Minibinder design against a bacterial probable chorismate pyruvate-lyase

The target, a probable chorismate pyruvate-lyase: MIRLPIKSLLLTQEPNWIVSRPGEHHTIPRSAQSWIYEPGSITQRLRSYYGDAVKVKILLNCRRLPFLSERERLKLNPGRYTLTREVLLHADGKPLVLARTLIPEKTIKAARRNLAHLGTKPLGEVIFSYPKLARLEMDFALIAPPLWTPFAVNEACIEQPLWARRTVYAIRQKPLLVNEFFLPEVLNLL

The starting design, a 90-residue minibinder: NGDGKLSIDEKLAIFEAILKAIAKKVQNSDDSDEAADSLFNGLSDEEMDVFFEQTKPEGFENMTKEERKEYFKEFVKRMKEFEKRRKERQ

Folding the sequences together gives this model.
């Protein structure tokens, strides 16, 4: 039996993503709505609270197969390996946000930056530096605990269901996909 | 609403309530299969439909009740494992 590489260190399966429509209001808790509908960079917003204490821990940064709905959102052919970056954003010993980013090869080529080798540089800040960054689509989800790997539970101290967003961005007219999973610490911020 | 269709907000509220009920039950039970049977039998058809729409196991639209029950048992077992690891961290 041939064992395929895992798609994620964080998730055992993809959650049920719900499409966000412009102007639609959901009964998502107000604290979670604030983060889900953040128009700017999540990392930049975290820095407004924690300053330079915000750090990036790289969990995964290699080519993997996307989950089905990720492939569909990125309009990729089946079997196409895609740069997959998973990180924990943390500050002062507290986990804040888990992030999972998929960057197709065509987007890496178009970016004119080495997005595959960012190190601990926050990807969100890099993509928001591009002129005419477009947000094409956004989805949200409530992530049930069984969806997390034991690794993710331990790394981020996951103790409850988490709210998440998923955004398709375009840089230089090529797509990338960013998932952000909001841990309880950030839901208490104003 | 009472028109036979649930809004997205209502579905999310139901799903969250089911997750909380599972977490509470597994905290108080040594046997996840018994906890799962009790919870599953207490779900309305509507709550059951919401749970499976939100978790989306492969082929969920065509699952029999027995297949649903087996999936739900495994889900509750994983919730119990999650709760055990959480307690061990404390």
């Amino acid at each position: 039996m041939i064992r395929l590489p895992i798609k994620s260190l964080l998730l055992t399966q993809e959650p049920n993503w719900i499409v966000s429509r412009p102007g639609e209001h959901h009964t998502i808790p107000r604290s979670a709505q604030s983060w889900i509908y953040e128009p700017g960079s999540i990392t930049q917003r975290l820095r407004s609270y924690y300053g330079d204490a915000v750090k990036v821990k790289i969990l995964l940064n290699c080519r993997r197969l996307p989950f089905l709905s990720e492939r569909e959102r990125l309009k990729l052919n089946p079997g196409r390996y895609t740069l997959t970056r998973e990180v924990l954003l943390h500050a002062d010993g507290k986990p804040l946000v888990l992030a999972r980013t998929l960057i197709p090869e065509k987007t890496i080529k178009a970016a004119r930056r080495n997005l595959a080798h960012l190190g601990t540089k926050p990807l969100g800040e890099v993509i928001f530096s591009y002129p005419k960054l477009a947000r094409l689509e956004m989805d949200f989800a409530l992530i049930a605990p069984p969806l997390w790997t034991p690794f993710a539970v331990n790394e981020a101290c996951i103790e409850q269901p988490l709210w998440a967003r998923r955004t398709v961005y375009a840089i230089r007219q090529k797509p990338l996909l960013v998932n952000e999973f909001f841990l309880p610490e950030v839901l208490n911020l104003l | 609403n009472g028109d036979g269709k649930l809004s997205i907000d209502e579905k999310l509220a139901i799903f969250e309530a089911i997750l909380k009920a599972i977490a509470k039950k597994v905290q108080n039970s040594d046997d996840s299969d018994e906890a799962a049977d009790s919870l599953f039998n207490g779900l309305s058809d509507e709550e059951m439909d919401v749970f499976f729409e939100q978790t989306k196991p492969e082929g969920f639209e065509n699952m029999t009740k027995e297949e649903r029950k087996e999936y739900f048992k495994e889900f509750v077992k994983r919730m119990k494992e999650f709760e055990k690891r959480r307690k061990e961290r404390q």

The site combines a hydrophobic patch (target I18, F140, L142 and W163) with a nonpolar stretch at A144, P145 and P146. Target loops add polar groups, including N16, T27 and E159. The binder sets helix 1 on the patch and helix 4 across the prolines, while the end of helix 3 and the following loop meet target Q13 and N16. All structures and binding changes here are computed predictions, not measurements. Mutations are always in the binder, and each candidate is made from and compared with the working design, the best one so far.

The first candidate combines D9->S, K56->R and R85->F. D9 in helix 1 touches target H26 and hydrogen-bonds to T27, loop residue K56 rests on target N16, and R85 in helix 4 grazes target P150. Predicted binding is about unchanged, so the working design stays. S9 still hydrogen-bonds to target T27, R56 keeps the N16 contact, and F85 reaches target V153 and N154. The first two seem to preserve existing roles, and the added contact brings no net gain.

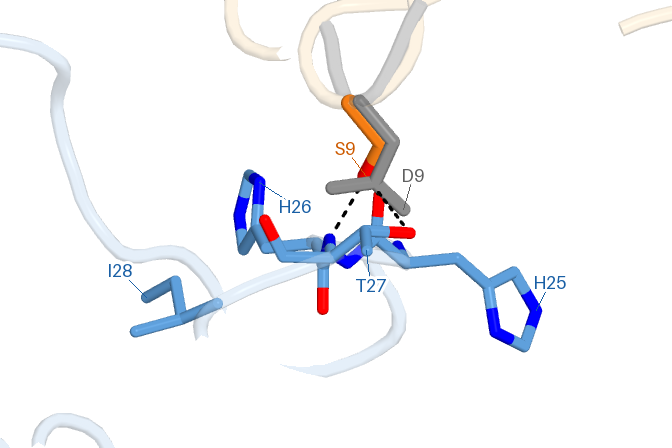
D9->S near target H25, H26, T27 and I28, with the old side chain gray, the new one orange and target residues blue. Each close-up shows one of several predicted models, with close polar atoms joined by dashes; the text goes by what most predictions agree on, which may be fewer bonds.

F82->W changes a helix 4 residue that lies against target P145, V153, I158 and E159. The candidate ranks lower and is dropped. W82 retains target P145 and V153 but loses I158 and E159, suggesting that the larger ring cannot settle where phenylalanine does.

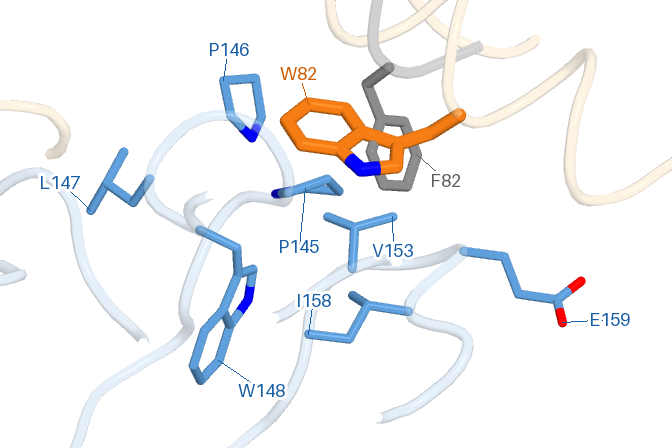
F82->W among target P145, P146, V153, I158 and E159.

Next come K5->D, D9->S and S38->E. Of the old residues, only D9 has steady target contacts, with H26 and T27; K5 is in a loop and S38 in helix 2. The set is predicted to be harmless, but without a gain it is not kept. S9 now only touches target T27, so the hydrogen bond there appears dispensable.

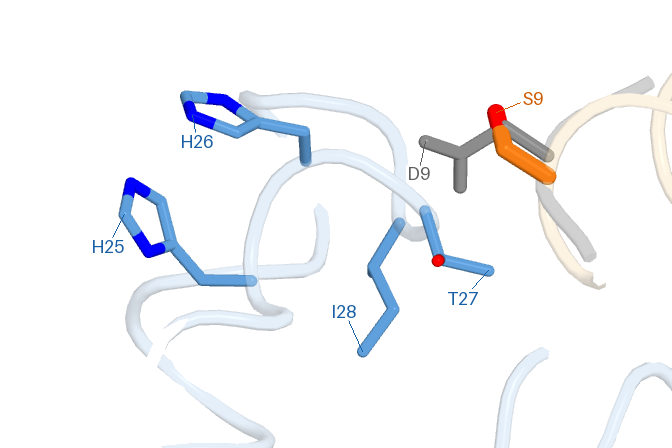
D9->S beside target H25, H26, T27 and I28.

Another candidate carries F15->A, K56->T and M79->E. F15 in helix 1 sits on target A144, K56 on target N16, and M79 in helix 4 on target P145 and P146. Predicted binding is far weaker, and the set is discarded. The binder cannot be placed reliably, so its new contacts are unknown. Removing an aromatic ring and putting a charge against the prolines could each undermine nonpolar packing.

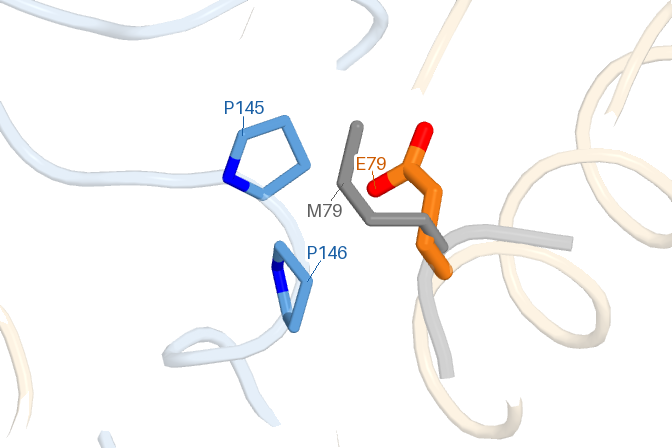
M79->E with target P145 and P146.

R86->Y replaces a helix 4 arginine that lies against target E159. This single mutation is predicted to be very harmful, and R86 stays. Y86 still touches E159, so contact alone does not explain the drop. A likely cause is the loss of a positive charge beside the target's carboxylate.

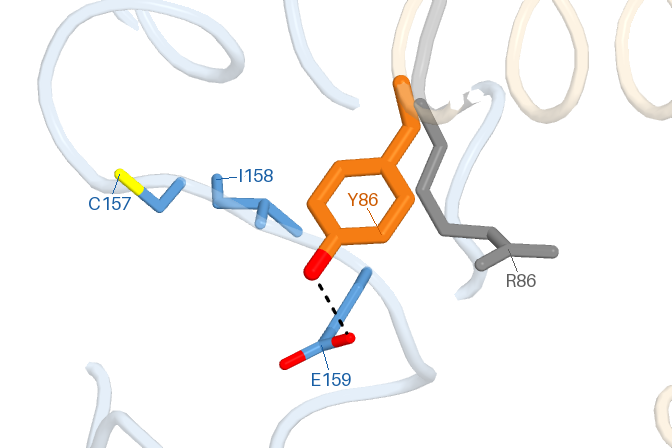
R86->Y next to target C157, I158 and E159.

L12->W, F75->Y and M79->V are tried together. L12 in helix 1 nestles among target I18, F140 and W163. In helix 4, F75 covers target A144 and P146, and M79 covers both prolines. The candidate ranks far lower and is set aside. No dependable bound structure emerges. Tryptophan may be too bulky for the space leucine fills, though the other two mutations could also contribute.

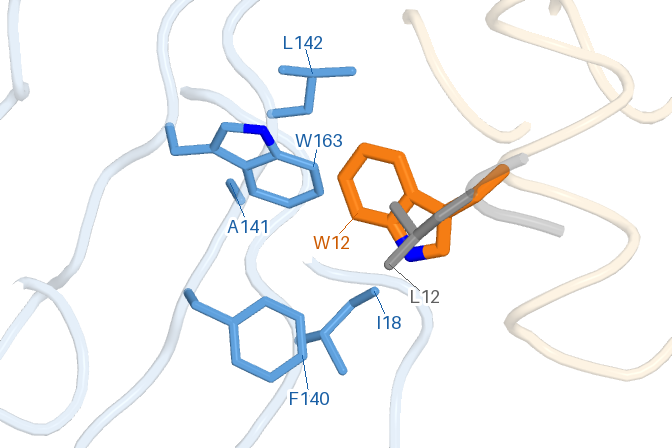
L12->W with target I18, F140, L142 and W163.

The next set is D9->T, K56->L and F75->M, where the old residues touch target H26 and T27, N16, and A144 and P146, respectively. Predicted binding is weaker, so none is adopted. T9 keeps both neighbors and hydrogen-bonds to target H26, but L56 leaves the target and M75 holds only P146. Binder Q54 also loses its hydrogen bond to target N16, although binder P57 gains contact there. Thinner coverage of A144 or the rearrangement at N16 may be responsible.

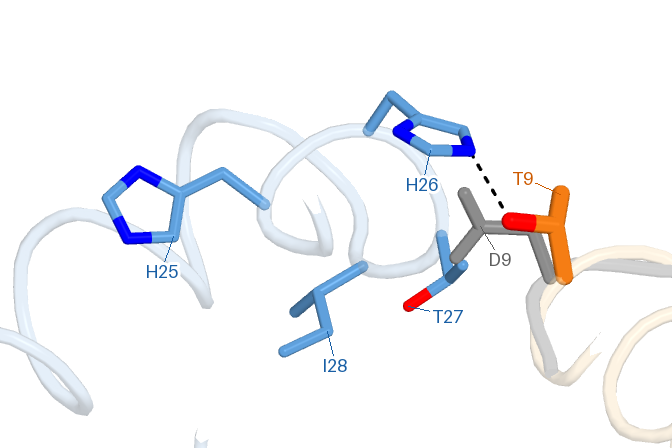
D9->T alongside target H25, H26, T27 and I28.

E16->M alters a helix 1 glutamate resting on target L142. The mutation is predicted to be helpful and enters the working design. M16 touches target W163 as well as L142, and binder D9 and L12 gain interactions with target T27. A flexible nonpolar side chain probably suits this patch better than a carboxylate, which is costly to shield from water.

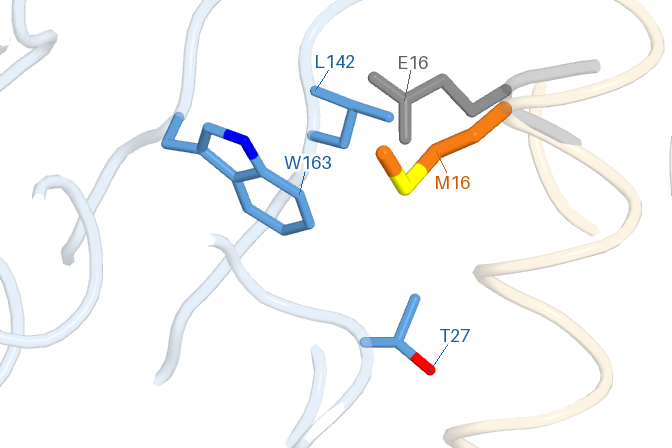
E16->M near target T27, L142 and W163.

The following candidate adds F15->W, Y71->H and R86->K. In the working design, F15 lies on target L142, Y71 in helix 4 brushes target Q13, and R86 meets target E159. It ranks higher, and all three mutations carry forward. W15 spans target L142 and A144 and hydrogen-bonds to the L142 backbone. K86 keeps the positive charge and bonds to the backbone of target E159, while H71 has no lasting target contact. Elsewhere, contacts with target N16 shift and binder E58 approaches the like-charged target E14. The new hydrogen bonds plausibly help, but the gain cannot be assigned to one mutation.

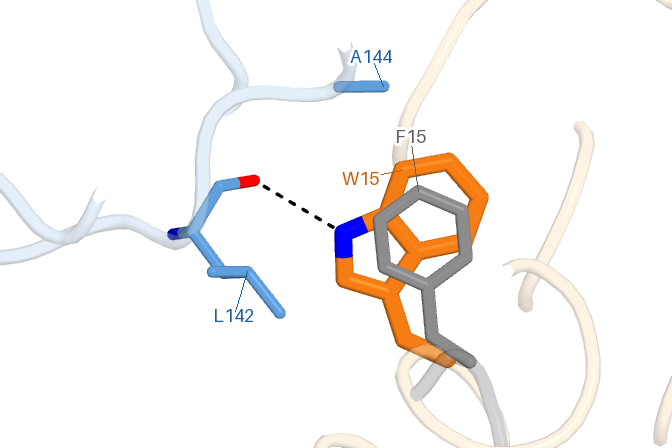
F15->W beside target L142 and A144.

I8->R, R78->S and M79->E come next. I8 in helix 1 contacts target I18 and H25, R78 in helix 4 contacts target P146, and M79 lies across both prolines. The combination is predicted to be very harmful and is not retained. R8 bonds to the backbone of target V19 but sits near the positive R21. S78 still touches target P146, E79 scarcely reaches the prolines, and binder L12 loses target I18 and F140. Charge repulsion and poorer nonpolar packing on both helices probably outweigh the new bond.

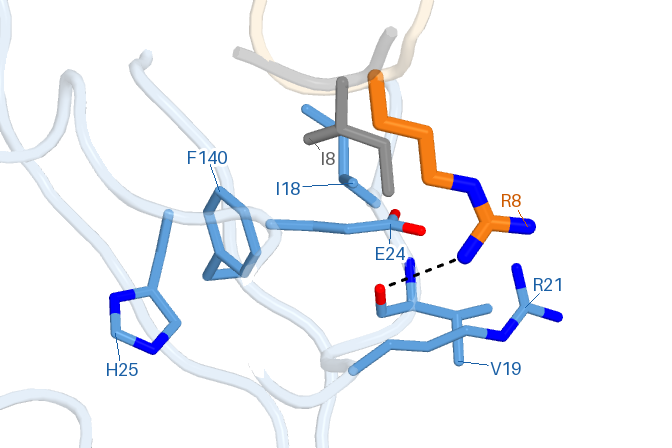
I8->R among target I18, V19, R21 and H25.

R78->G, on its own, removes a side chain that leans on target P146. The candidate ranks about level, and the working design keeps R78. G78 hardly touches the proline, which suggests that the arginine's contact contributes little.

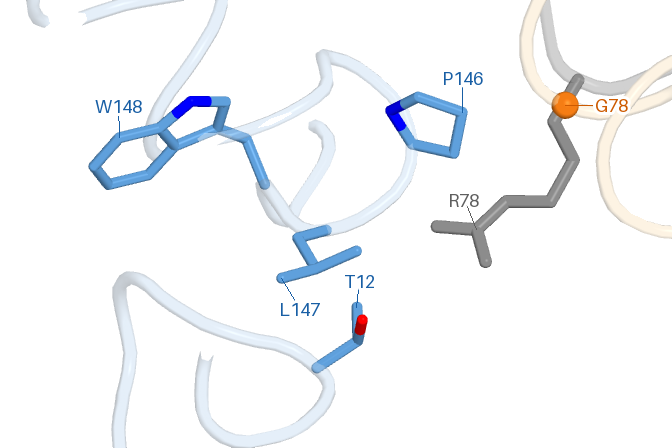
R78->G near target T12, P146, L147 and W148.

Another combination is L12->Y, W15->E and M79->I. L12 touches target I18, T27, F140 and W163, W15 engages target L142 and A144, and M79 covers the prolines. Predicted binding is much weaker, leaving the working design as it is. Y12 contacts only target L142 and W163, E15 loses the backbone hydrogen bond and most of its packing, and I79 keeps just P146. Binder M16 and L19 each lose a hydrophobic partner too. Helix 1 seems poorly seated, and new hydrogen bonds to target N16 do not compensate.

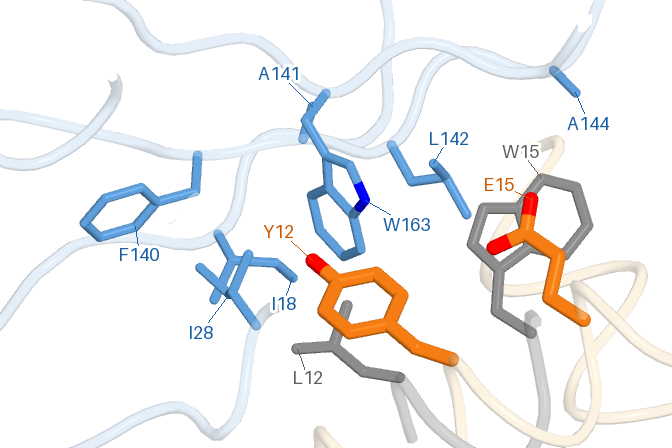
L12->Y and W15->E with target I18, F140, L142, A144 and W163.

E58->A, R78->P and K86->I form the next candidate. Loop residue E58 touches target L68 and lies near E14, R78 meets target P146, and K86 bonds to target E159. It ranks lower and is dropped. A58 loses target contact, P78 still touches P146, and I86 meets E159 without a charge or hydrogen bond. The lost charge may matter, as with R86->Y, and proline may also distort helix 4.

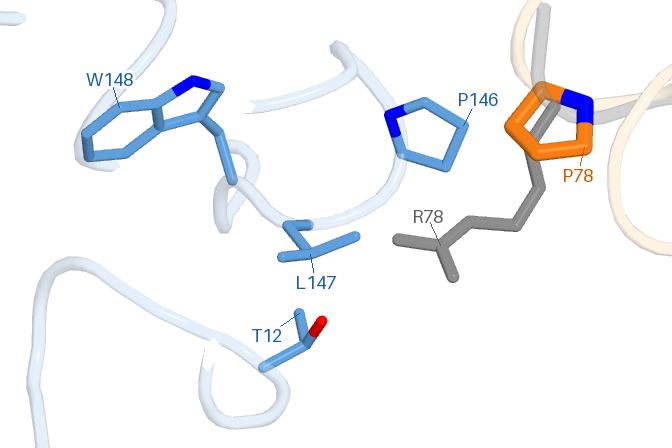
R78->P beside target T12, P146, L147 and W148.

Then come D9->Y, Q54->N and R78->I. D9 lies along target H25 to T27 with several hydrogen bonds, Q54 in helix 3 touches target N16, and R78 touches target P146. The set is predicted to be harmless, with no gain, and is not adopted. Y9 bonds to the backbone of target E24 and contacts T27 and F140, N54 bonds to target N16, and I78 stays on P146. These contacts may offset the loss of the D9 and K86 hydrogen bonds.

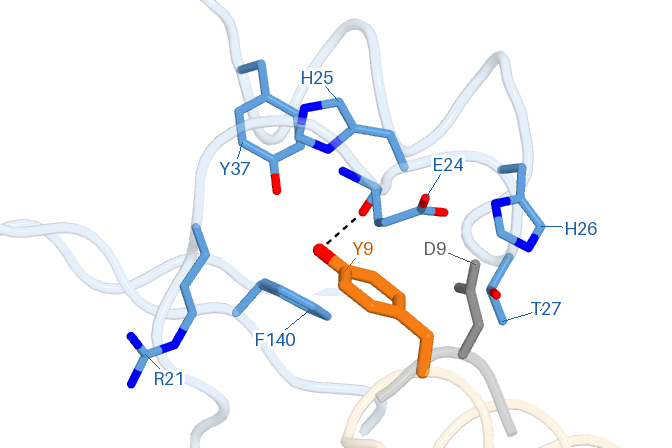
D9->Y among target E24, H25, H26, T27 and F140.

K5->N, S38->E and F60->A change two loop residues and one in helix 2, none in steady contact with the target. Predicted binding is stronger, and this becomes the working design. The new residues make no steady contact either. Binder L12 gains target I28, and the backbones of binder Q54 and K56 bond to target N16. An indirect change in the binder's shape is possible, but direct contacts do not explain the result.

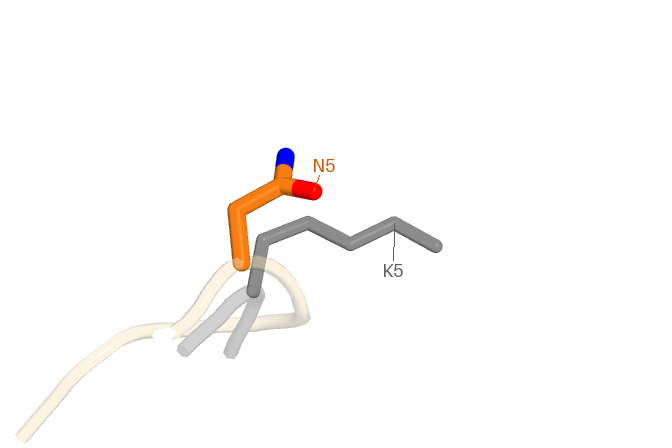
K5->N, with no target residue close enough to be drawn.

This working design is the best overall and ranks far higher than the start. It carries K5->N, F15->W, E16->M, S38->E, F60->A, Y71->H and R86->K, and its interface is predicted with confidence.

The final design: NGDGNLSIDEKLAIWMAILKAIAKKVQNSDDSDEAADELFNGLSDEEMDVFFEQTKPEGAENMTKEERKEHFKEFVKRMKEFEKRKKERQ

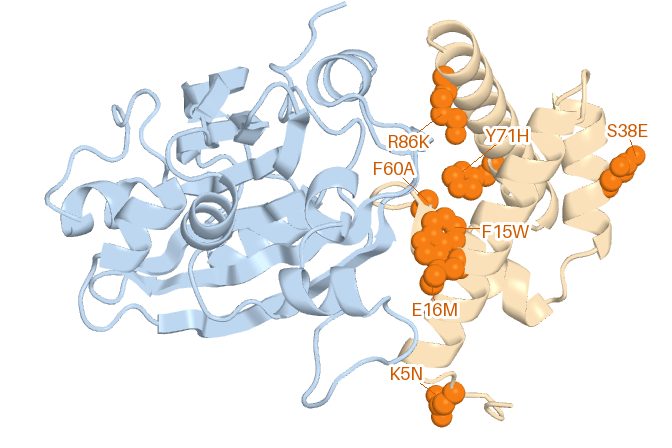
The whole final complex, with the target pale blue, the binder pale orange and side chains that differ from the start as orange spheres.

The predictions favor a nonpolar face on binder helix 1, made of I8, L12, W15, M16 and L19, over target I18, F140, L142, A144 and W163. Methionine in place of glutamate at 16 is the one gain isolated by a single mutation, while tryptophan at 15 offers both packing and a hydrogen bond to the target backbone. On helix 4, they favor F75 and M79 against the target prolines, phenylalanine over tryptophan at 82, and a positive side chain at 86 beside target E159. Binder residues 54 to 56 meet target Q13 and N16 through their backbone, and positions 9 and 78 accept quite different side chains.

The predictions argue against removing the positive charge at 86. With less certainty, because these mutations come in groups, they also disfavor charges at 8, 15 or 79, large aromatics at 12, alanine at 15, shorter branched side chains at 79, replacing F75, and proline at 78.